Engineer: How does the starting minibinder sit on its target, a peptidase M15C domain-containing protein?

Target: MSQFQLSKRSEQRLMGVHPDLQNVVRLAITLTEVDFCVTEGVRTAERQRELVAKGASTTTNSRHIPKKPAARPELGPVSHAVDLAAMIGAEVRWDWPLYHKLADAMKTAAFKLKVPIAWGGDWTSFKDGPHFELDRKAYP

Starting design: PSAELEDLVVALMAGDAEEAGRALARVFDAGVPFSFESIFRALDSMPSPYLAEVLEAIEREIRRRAAQ

Co-folded model of the target and the binder:
């Protein structure tokens, strides 16, 4: 068990994320070798359009935009994605080895909870190390 | 990490130049220790076309404080 805990701000950023993905993050913080915070969960369609307009994103259909899960529509619109950032003391870090450690914790948590996820760092193009989302087949 | 530093990290990740500048101002105002060099090193290692606006906002806040 790690000594890390999600901050109050990180807990707030999980609000509106699919409960299964929230549970993966909450287990991952107890397993991780590298501390992290939640930088984004729910994102508005308006914000996504702004990111596309700035060239910061290539899609208007981000998994961060809340949608009703097909298998559990009673949950209402939820984000199927979260972004994490590695935290080392007072330093901001983006090193790939650190994001691989976050991914190890998230994948281990997801496996233990039987919640399939995808990591943006595994993508063959447009790699996105901070990004984690519910598997699109398991969570249409 | 302090709440102010976490807010700055979030703004940098989002590519939100205006919020990054405001969050940096809050880091300064709170007297939270941080490293300018680590921020610039992190941004330099991020491949992103929107980071130029973020860097300008950070540099603007640094200059504003140096002029006081």
């Amino acid at each position: 068990m790690s000594q890390f805990q999600l901050s109050k701000r990180s807990e707030q950023r999980l609000m509106g994320v699919h409960p299964d993905l929230q549970n993966v993050v909450r287990l991952a913080i107890t397993l991780t070798e590298v501390d992290f915070c939640v930088t984004e969960g729910v994102r508005t369609a308006e914000r996504q359009r702004e990111l596309v307009a700035k060239g910061a994103s290539t899609t208007t259909n981000s998994r961060h935009i809340p949608k009703k899960p097909a298998a559990r529509p009673e949950l209402g619109p939820v984000s199927h994605a979260v972004d994490l950032a590695a935290m080392i003391g007072a330093e901001v870090r983006w090193d790939w080895p650190l994001y691989h450690k976050l991914a190890d914790a998230m994948k281990t948590a997801a496996f233990k909870l039987k919640v399939p996820i995808a990591w943006g760092g595994d993508w063959t193009s447009f790699k996105d190390g901070p990004h984690f989302e519910l598997d699109r087949k398991a969570y249409p | 990490p302090s709440a102010e530093l976490e807010d700055l990290v979030v703004a940098l990740m989002a590519g939100d130049a205006e919020e990054a500048g405001r969050a940096l101002a809050r880091v300064f105002d709170a007297g939270v220790p941080f490293s300018f060099e680590s921020i610039f090193r992190a941004l330099d290692s991020m491949p992103s076309p929107y980071l130029a606006e973020v860097l300008e906002a950070i540099e603007r806040e640094i200059r504003r404080r140096a002029a006081q």

Analyst: It has no reliably predicted position on the target. Every structure and outcome we discuss is computed rather than measured.

Engineer: The first round edits binder Glu6 to Phe, in the first helix. What happens?

Analyst: Without a settled pose, Glu6 has no contacts to describe. The variant is inferior by the score. It cannot be placed reliably either, so the structure offers no reason.

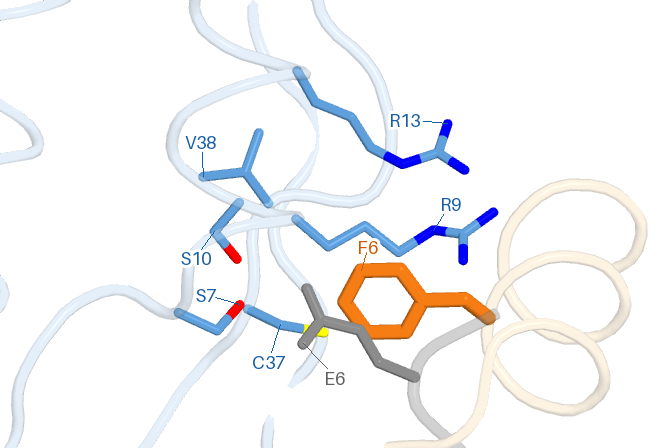
Glu6 to Phe near target Ser7, Arg9, Ser10 and Arg13, with the old side chain gray, the new one orange and target residues blue. Throughout, dashed lines are the polar contacts of just the one model drawn; the description keeps to bonds found in a majority of the models.

Engineer: And Ala14 to Gln, in the same helix?

Analyst: Ala14 likewise has no dependable contacts. The edit is a large predicted gain and becomes the baseline. The binder now has a defined pose, with Gln14 hydrogen-bonding to the backbone of target Thr39 and resting against Arg47. The longer, polar side chain probably supplies an anchor that alanine cannot.

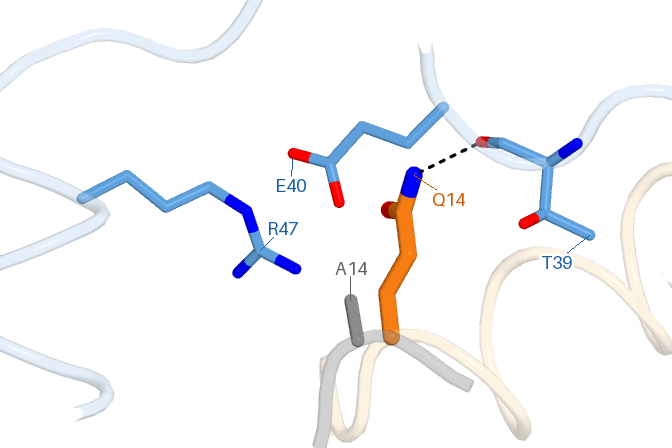
Ala14 to Gln, with target Thr39, Glu40 and Arg47.

Engineer: What about Tyr50 to Asn, in a binder loop?

Analyst: Tyr50 lies against target Lys54 and Ala56. Asn is superior by the score and is carried forward. It only grazes Lys54, and binder Glu53 loses its salt bridge to that lysine, but binder Leu5, Ser38 and Pro49 now meet target Met87, Val92 and Leu51, respectively. A small polar residue may let the binder settle better elsewhere.

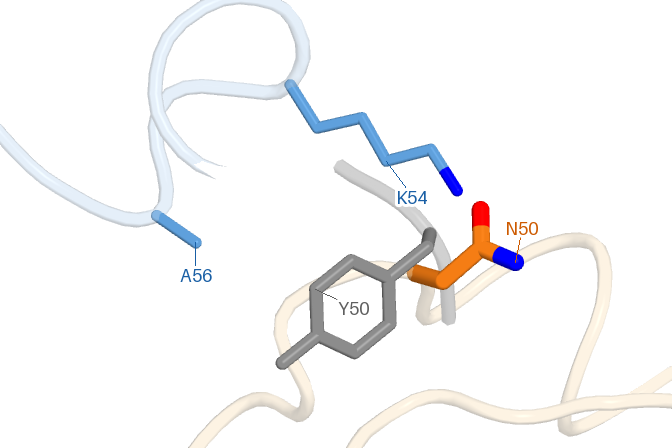
Tyr50 to Asn, with target Lys54 and Ala56.

Engineer: How does Phe34 to Ile fare, in another loop?

Analyst: Phe34 covers the target loop at Ala90, Glu91 and Val92. The score is about level, so the baseline stays. Ile just brushes Ala90 and Val92, and binder Ser38 stops packing against Val92, apparently at little cost.

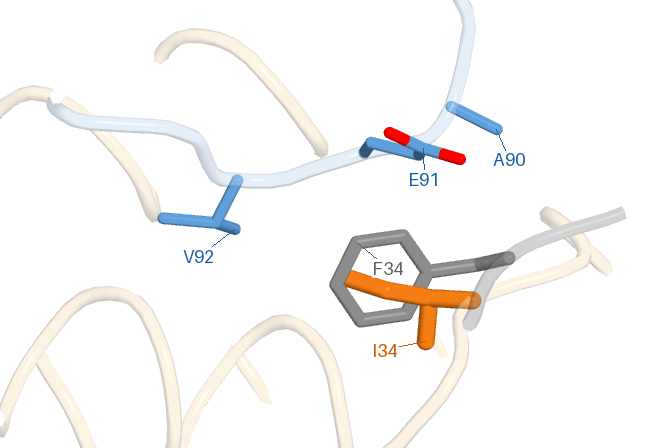
Phe34 to Ile, with target Ala90, Glu91 and Val92.

Engineer: Back in the first helix, Glu6 to Ser?

Analyst: In the baseline, Glu6 hydrogen-bonds to target Ser7 and Ser10, lies against Arg9 and Cys37, and forms a salt bridge with Arg13. The edit is a large predicted loss, leaving no reliable pose. Serine presumably lacks the reach and charge to hold that network.

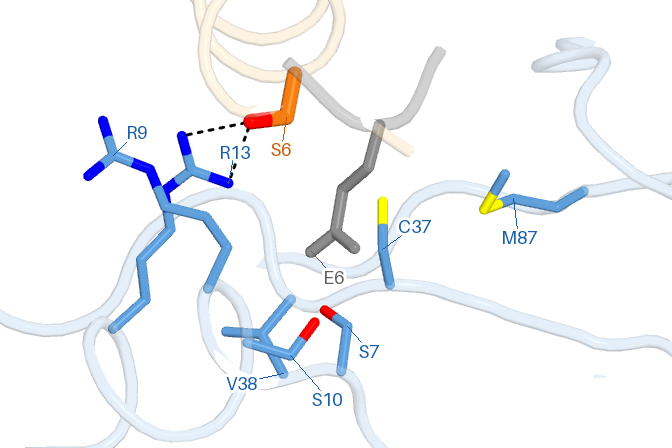
Glu6 to Ser, with target Ser7, Arg9, Ser10, Arg13 and Cys37.

Engineer: What does Phe34 to Ala do?

Analyst: It removes the ring lying over target Ala90, Glu91 and Val92, and is inferior by the score. Alanine scarcely reaches Ala90, and binder Ser35 loses its backbone hydrogen bond there. Binder Leu5 shifts from target Met87 to Ala90, and binder Leu12 leaves target Val92. Since Ile is tolerated, hydrophobic bulk seems to matter more than aromaticity.

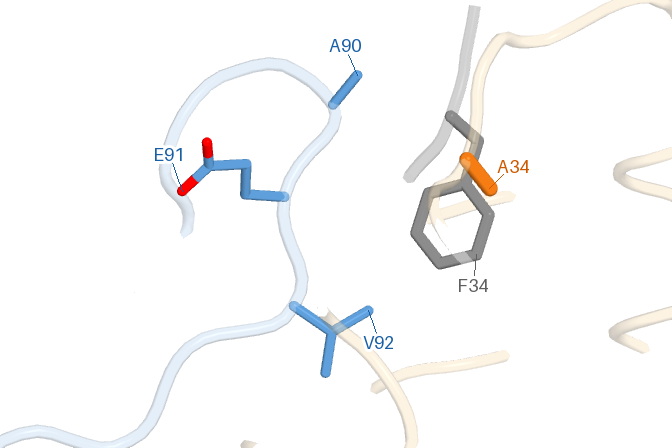
Phe34 to Ala, with target Ala90, Glu91 and Val92.

Engineer: And Ile39 to Val, in the third helix?

Analyst: Ile39 has only a glancing contact with target Val92. The result is a predicted loss, although valine packs more fully there and binder Ala3 reaches target Arg9. Binder Pro1, Leu5 and Phe34 lose target Asp35, Met87 and Ala90, respectively, which may outweigh those additions.

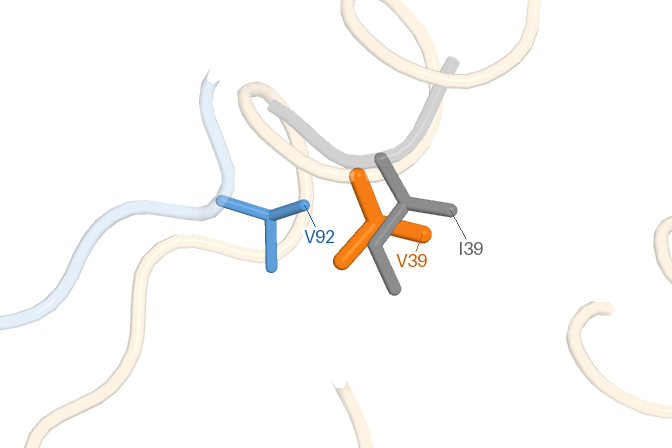
Ile39 to Val, with target Val92.

Engineer: Next door, Ser38 to Leu?

Analyst: Ser38 sits against target Glu91 and Val92 and hydrogen-bonds to the Val92 backbone. Leu is far inferior by the score, and the pose becomes uncertain. It has no hydroxyl for that bond and is probably too large for the space.

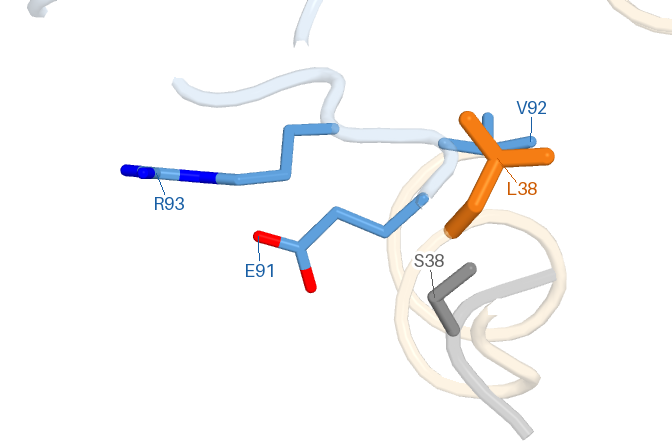
Ser38 to Leu, laid onto the baseline pose, with target Glu91, Val92 and Arg93.

Engineer: What comes of Leu12 to Tyr, in the first helix?

Analyst: Leu12 nestles against target Val92 and Trp94. The predicted loss is large, with no dependable placement. This hydrophobic patch may not accommodate a longer, rigid side chain with a polar tip.

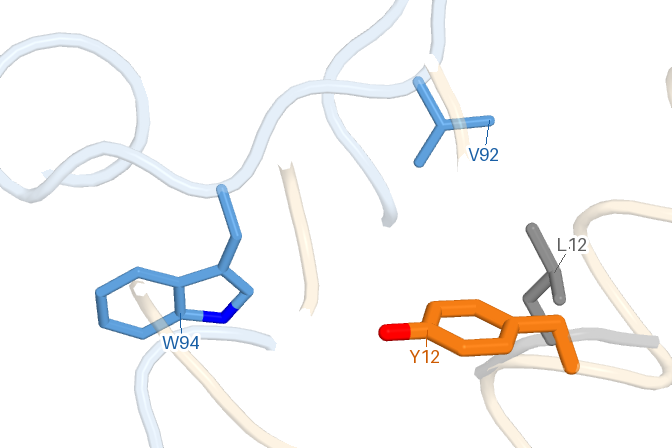
Leu12 to Tyr, with target Val92 and Trp94.

Engineer: And Met46 to Tyr, in a loop?

Analyst: Met46 touches target Trp94 and Tyr99. The variant is inferior by the score. Tyrosine keeps both contacts and adds target Pro130, but binder Pro1, Leu5 and Phe34 lose target Asp35, Met87 and Ala90. Flexible methionine may fit among these rings without displacing the binder.

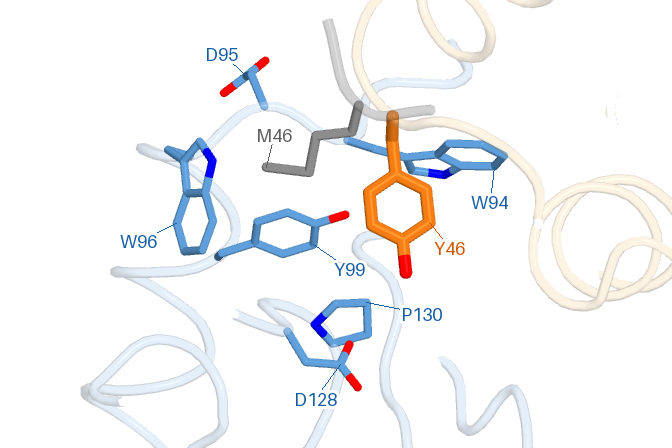
Met46 to Tyr, with target Trp94, Trp96, Tyr99 and Pro130.

Engineer: How about Asn50 to Val?

Analyst: Asn50 only skims target Lys54. The edit brings a large predicted loss. Valine packs against Lys54 and Ala56, and binder Glu53 regains its salt bridge. Among other shifts, binder Pro1, Leu12 and Phe34 lose target Asp35, Val92 and Ala90. Both Tyr and Val pack here and trail Asn, suggesting that close contact at this spot compromises the fit elsewhere.

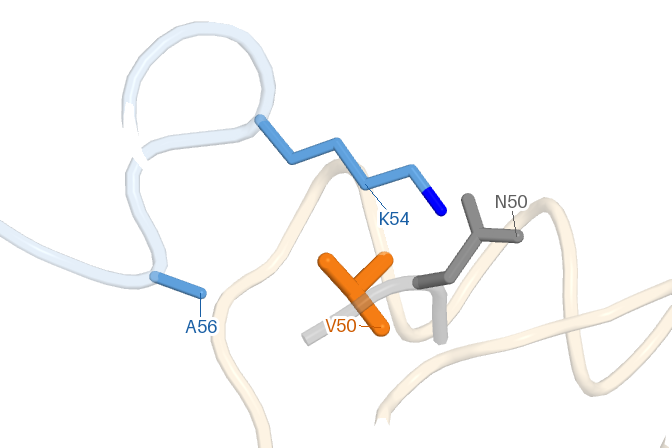
Asn50 to Val, with target Lys54 and Ala56.

Engineer: What about Val10 to His, in the first helix?

Analyst: Val10 rests against target Arg13 and Thr39. His is far inferior by the score and yields no trustworthy pose. A larger, polar ring probably fits poorly where compact valine sits.

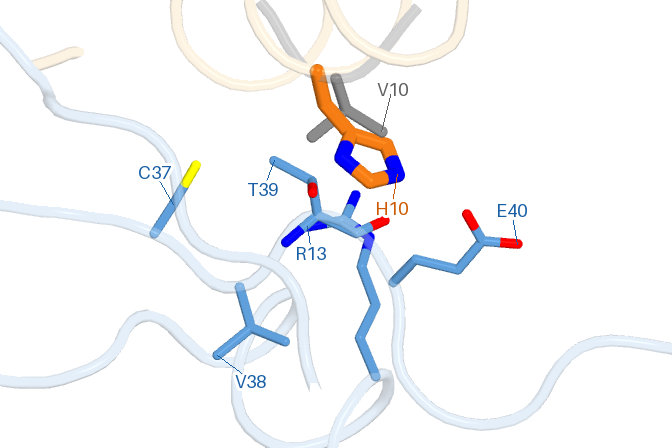
Val10 to His, laid onto the baseline pose, with target Arg13 and Thr39.

Engineer: And Gln14 to Glu?

Analyst: Gln14 hydrogen-bonds to the backbone of target Thr39. This round is a large predicted loss. Glu forms a salt bridge with target Arg47, but puts its negative charge near target Glu40. That repulsion and the loss of the amide's hydrogen-bond donor likely outweigh the bridge.

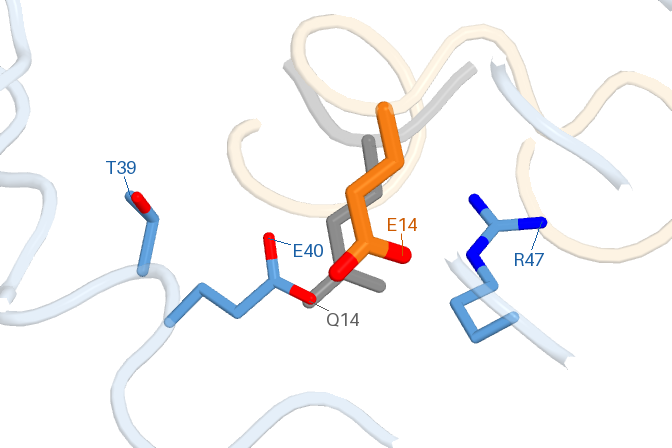
Gln14 to Glu, with target Thr39, Glu40 and Arg47.

Engineer: Near the start of that helix, Leu5 to Phe?

Analyst: Leu5 leans on target Met87. By the score, Phe is far inferior. It keeps Met87 and spreads onto target Ala90, Glu91 and Val92, while binder Phe34 loses Ala90 and Glu91 and binder Pro1 loses target Asp35. The two phenylalanines may compete for one surface.

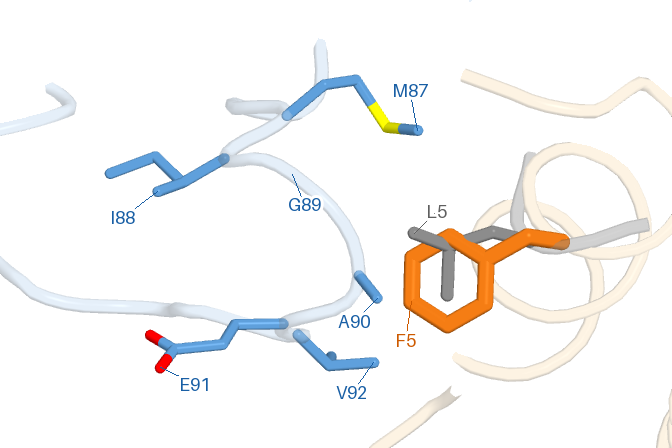
Leu5 to Phe, with target Met87, Ala90, Glu91 and Val92.

Engineer: What happens with Asp7 to Tyr, two residues along?

Analyst: Asp7 lies against target Arg9 and forms a salt bridge with it. There is a large predicted loss, and the binder cannot be placed with confidence. Losing the charge pair is a plausible cause, though added bulk could contribute.

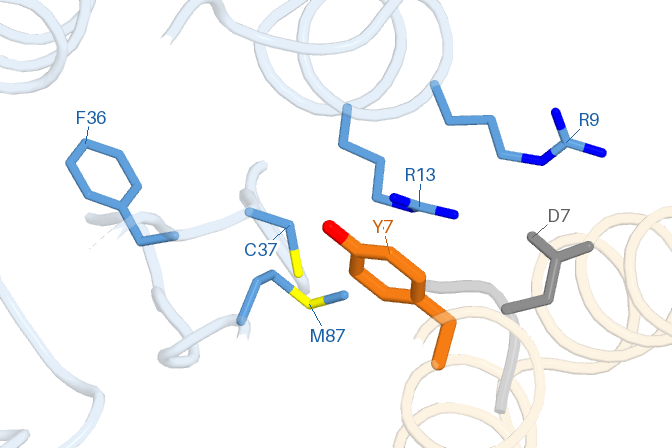
Asp7 to Tyr, laid onto the baseline pose, with target Arg9 and Arg13.

Engineer: And Ser45 to Asn, in the third helix?

Analyst: Ser45 hydrogen-bonds to the backbone of target Trp94. Asn is superior by the score and joins the baseline. It gives up that bond and only lightly touches Trp94 and Asp95, so the contacts do not explain the gain.

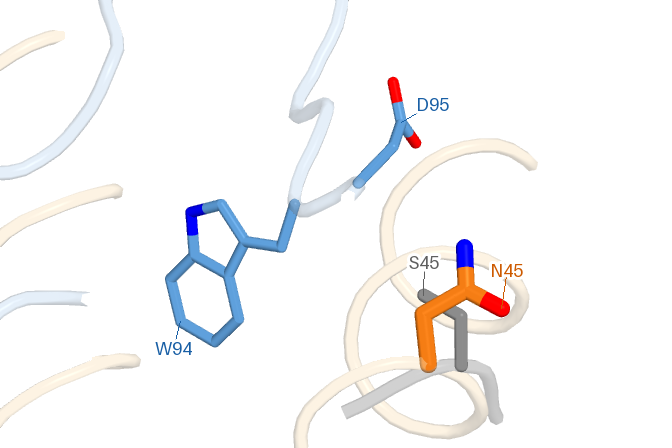
Ser45 to Asn, with target Trp94 and Asp95.

Engineer: How does Gln14 to Ser compare with that baseline?

Analyst: Gln14 bonds to the backbone of target Thr39, while its own backbone hydrogen-bonds to target Arg47. The predicted loss is large. Serine touches target Leu51 instead, binder Pro1 and Leu43 lose target Asp35 and Trp94, and binder Asn50 loses a hydrogen bond to target Lys54. Like alanine, serine seems too short to anchor at Thr39.

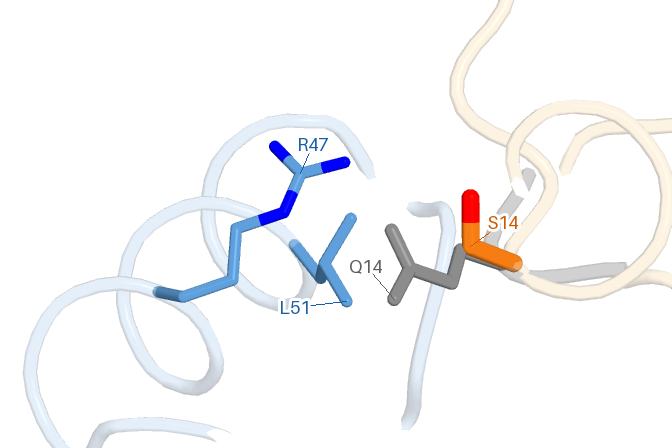
Gln14 to Ser, with the baseline binder laid onto the new pose, beside target Arg47 and Leu51.

Engineer: And Val10 to Tyr?

Analyst: Val10 still contacts target Arg13 and Thr39. Tyr is far inferior by the score, with no settled pose. Together with the His result, this suggests there is little room for a ring.

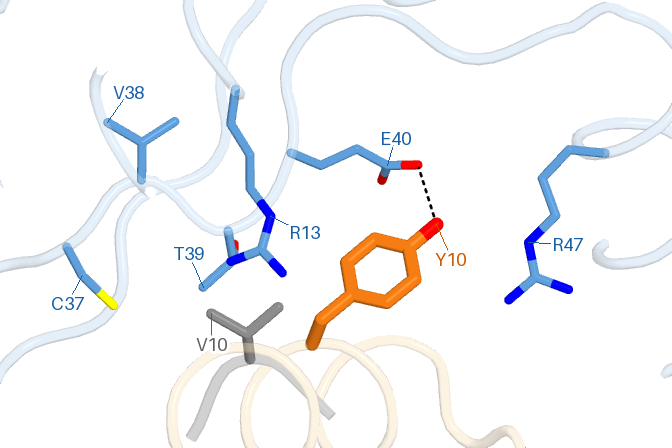
Val10 to Tyr, with target Arg13, Thr39 and Glu40.

Engineer: Which design is best overall?

Analyst: The one carrying Ala14 to Gln, Tyr50 to Asn and Ser45 to Asn. It is far superior to the start by the score, and its interface is confidently predicted.

Final design: PSAELEDLVVALMQGDAEEAGRALARVFDAGVPFSFESIFRALDNMPSPNLAEVLEAIEREIRRRAAQ

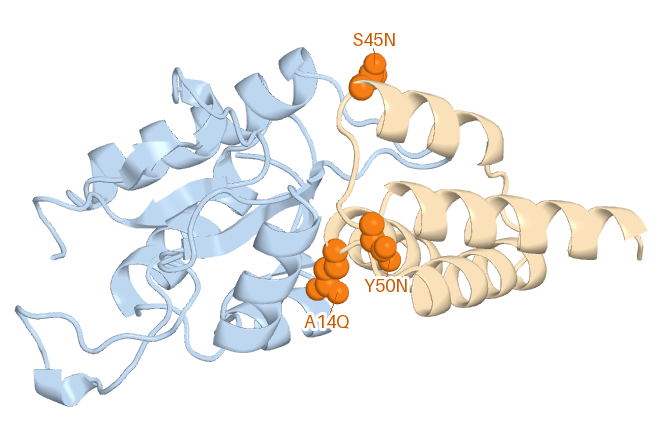
The final complex, with the target pale blue, the binder pale orange and side chains that differ from the start as orange spheres.

Engineer: What does this target want from a binder?

Analyst: The predictions favor a first helix with well-placed polar groups: acidic Glu6 and Asp7 facing target Arg13 and Arg9, and a long, neutral Gln14 reaching the backbone of target Thr39. Around them, binder Leu5, Val10 and Leu12 fare better than the rings tried in their place. Binder Met13 also packs against target Thr39, Ala85, Trp94 and Pro130, though no edit tests it.

Along the target loop from Ala90 to Trp94, the predictions favor hydrophobic bulk at binder position 34, a small hydrogen-bonding serine at 38, Ile over Val at 39 and flexible methionine at 46. Asn is preferred at binder positions 45 and 50, for unclear reasons at 45.

They disfavor removing the binder's acids at 6 and 7, a short or negative side chain at 14, and hydrophobic packing at 50. Extra contacts at one residue often accompany a predicted loss when contacts elsewhere give way.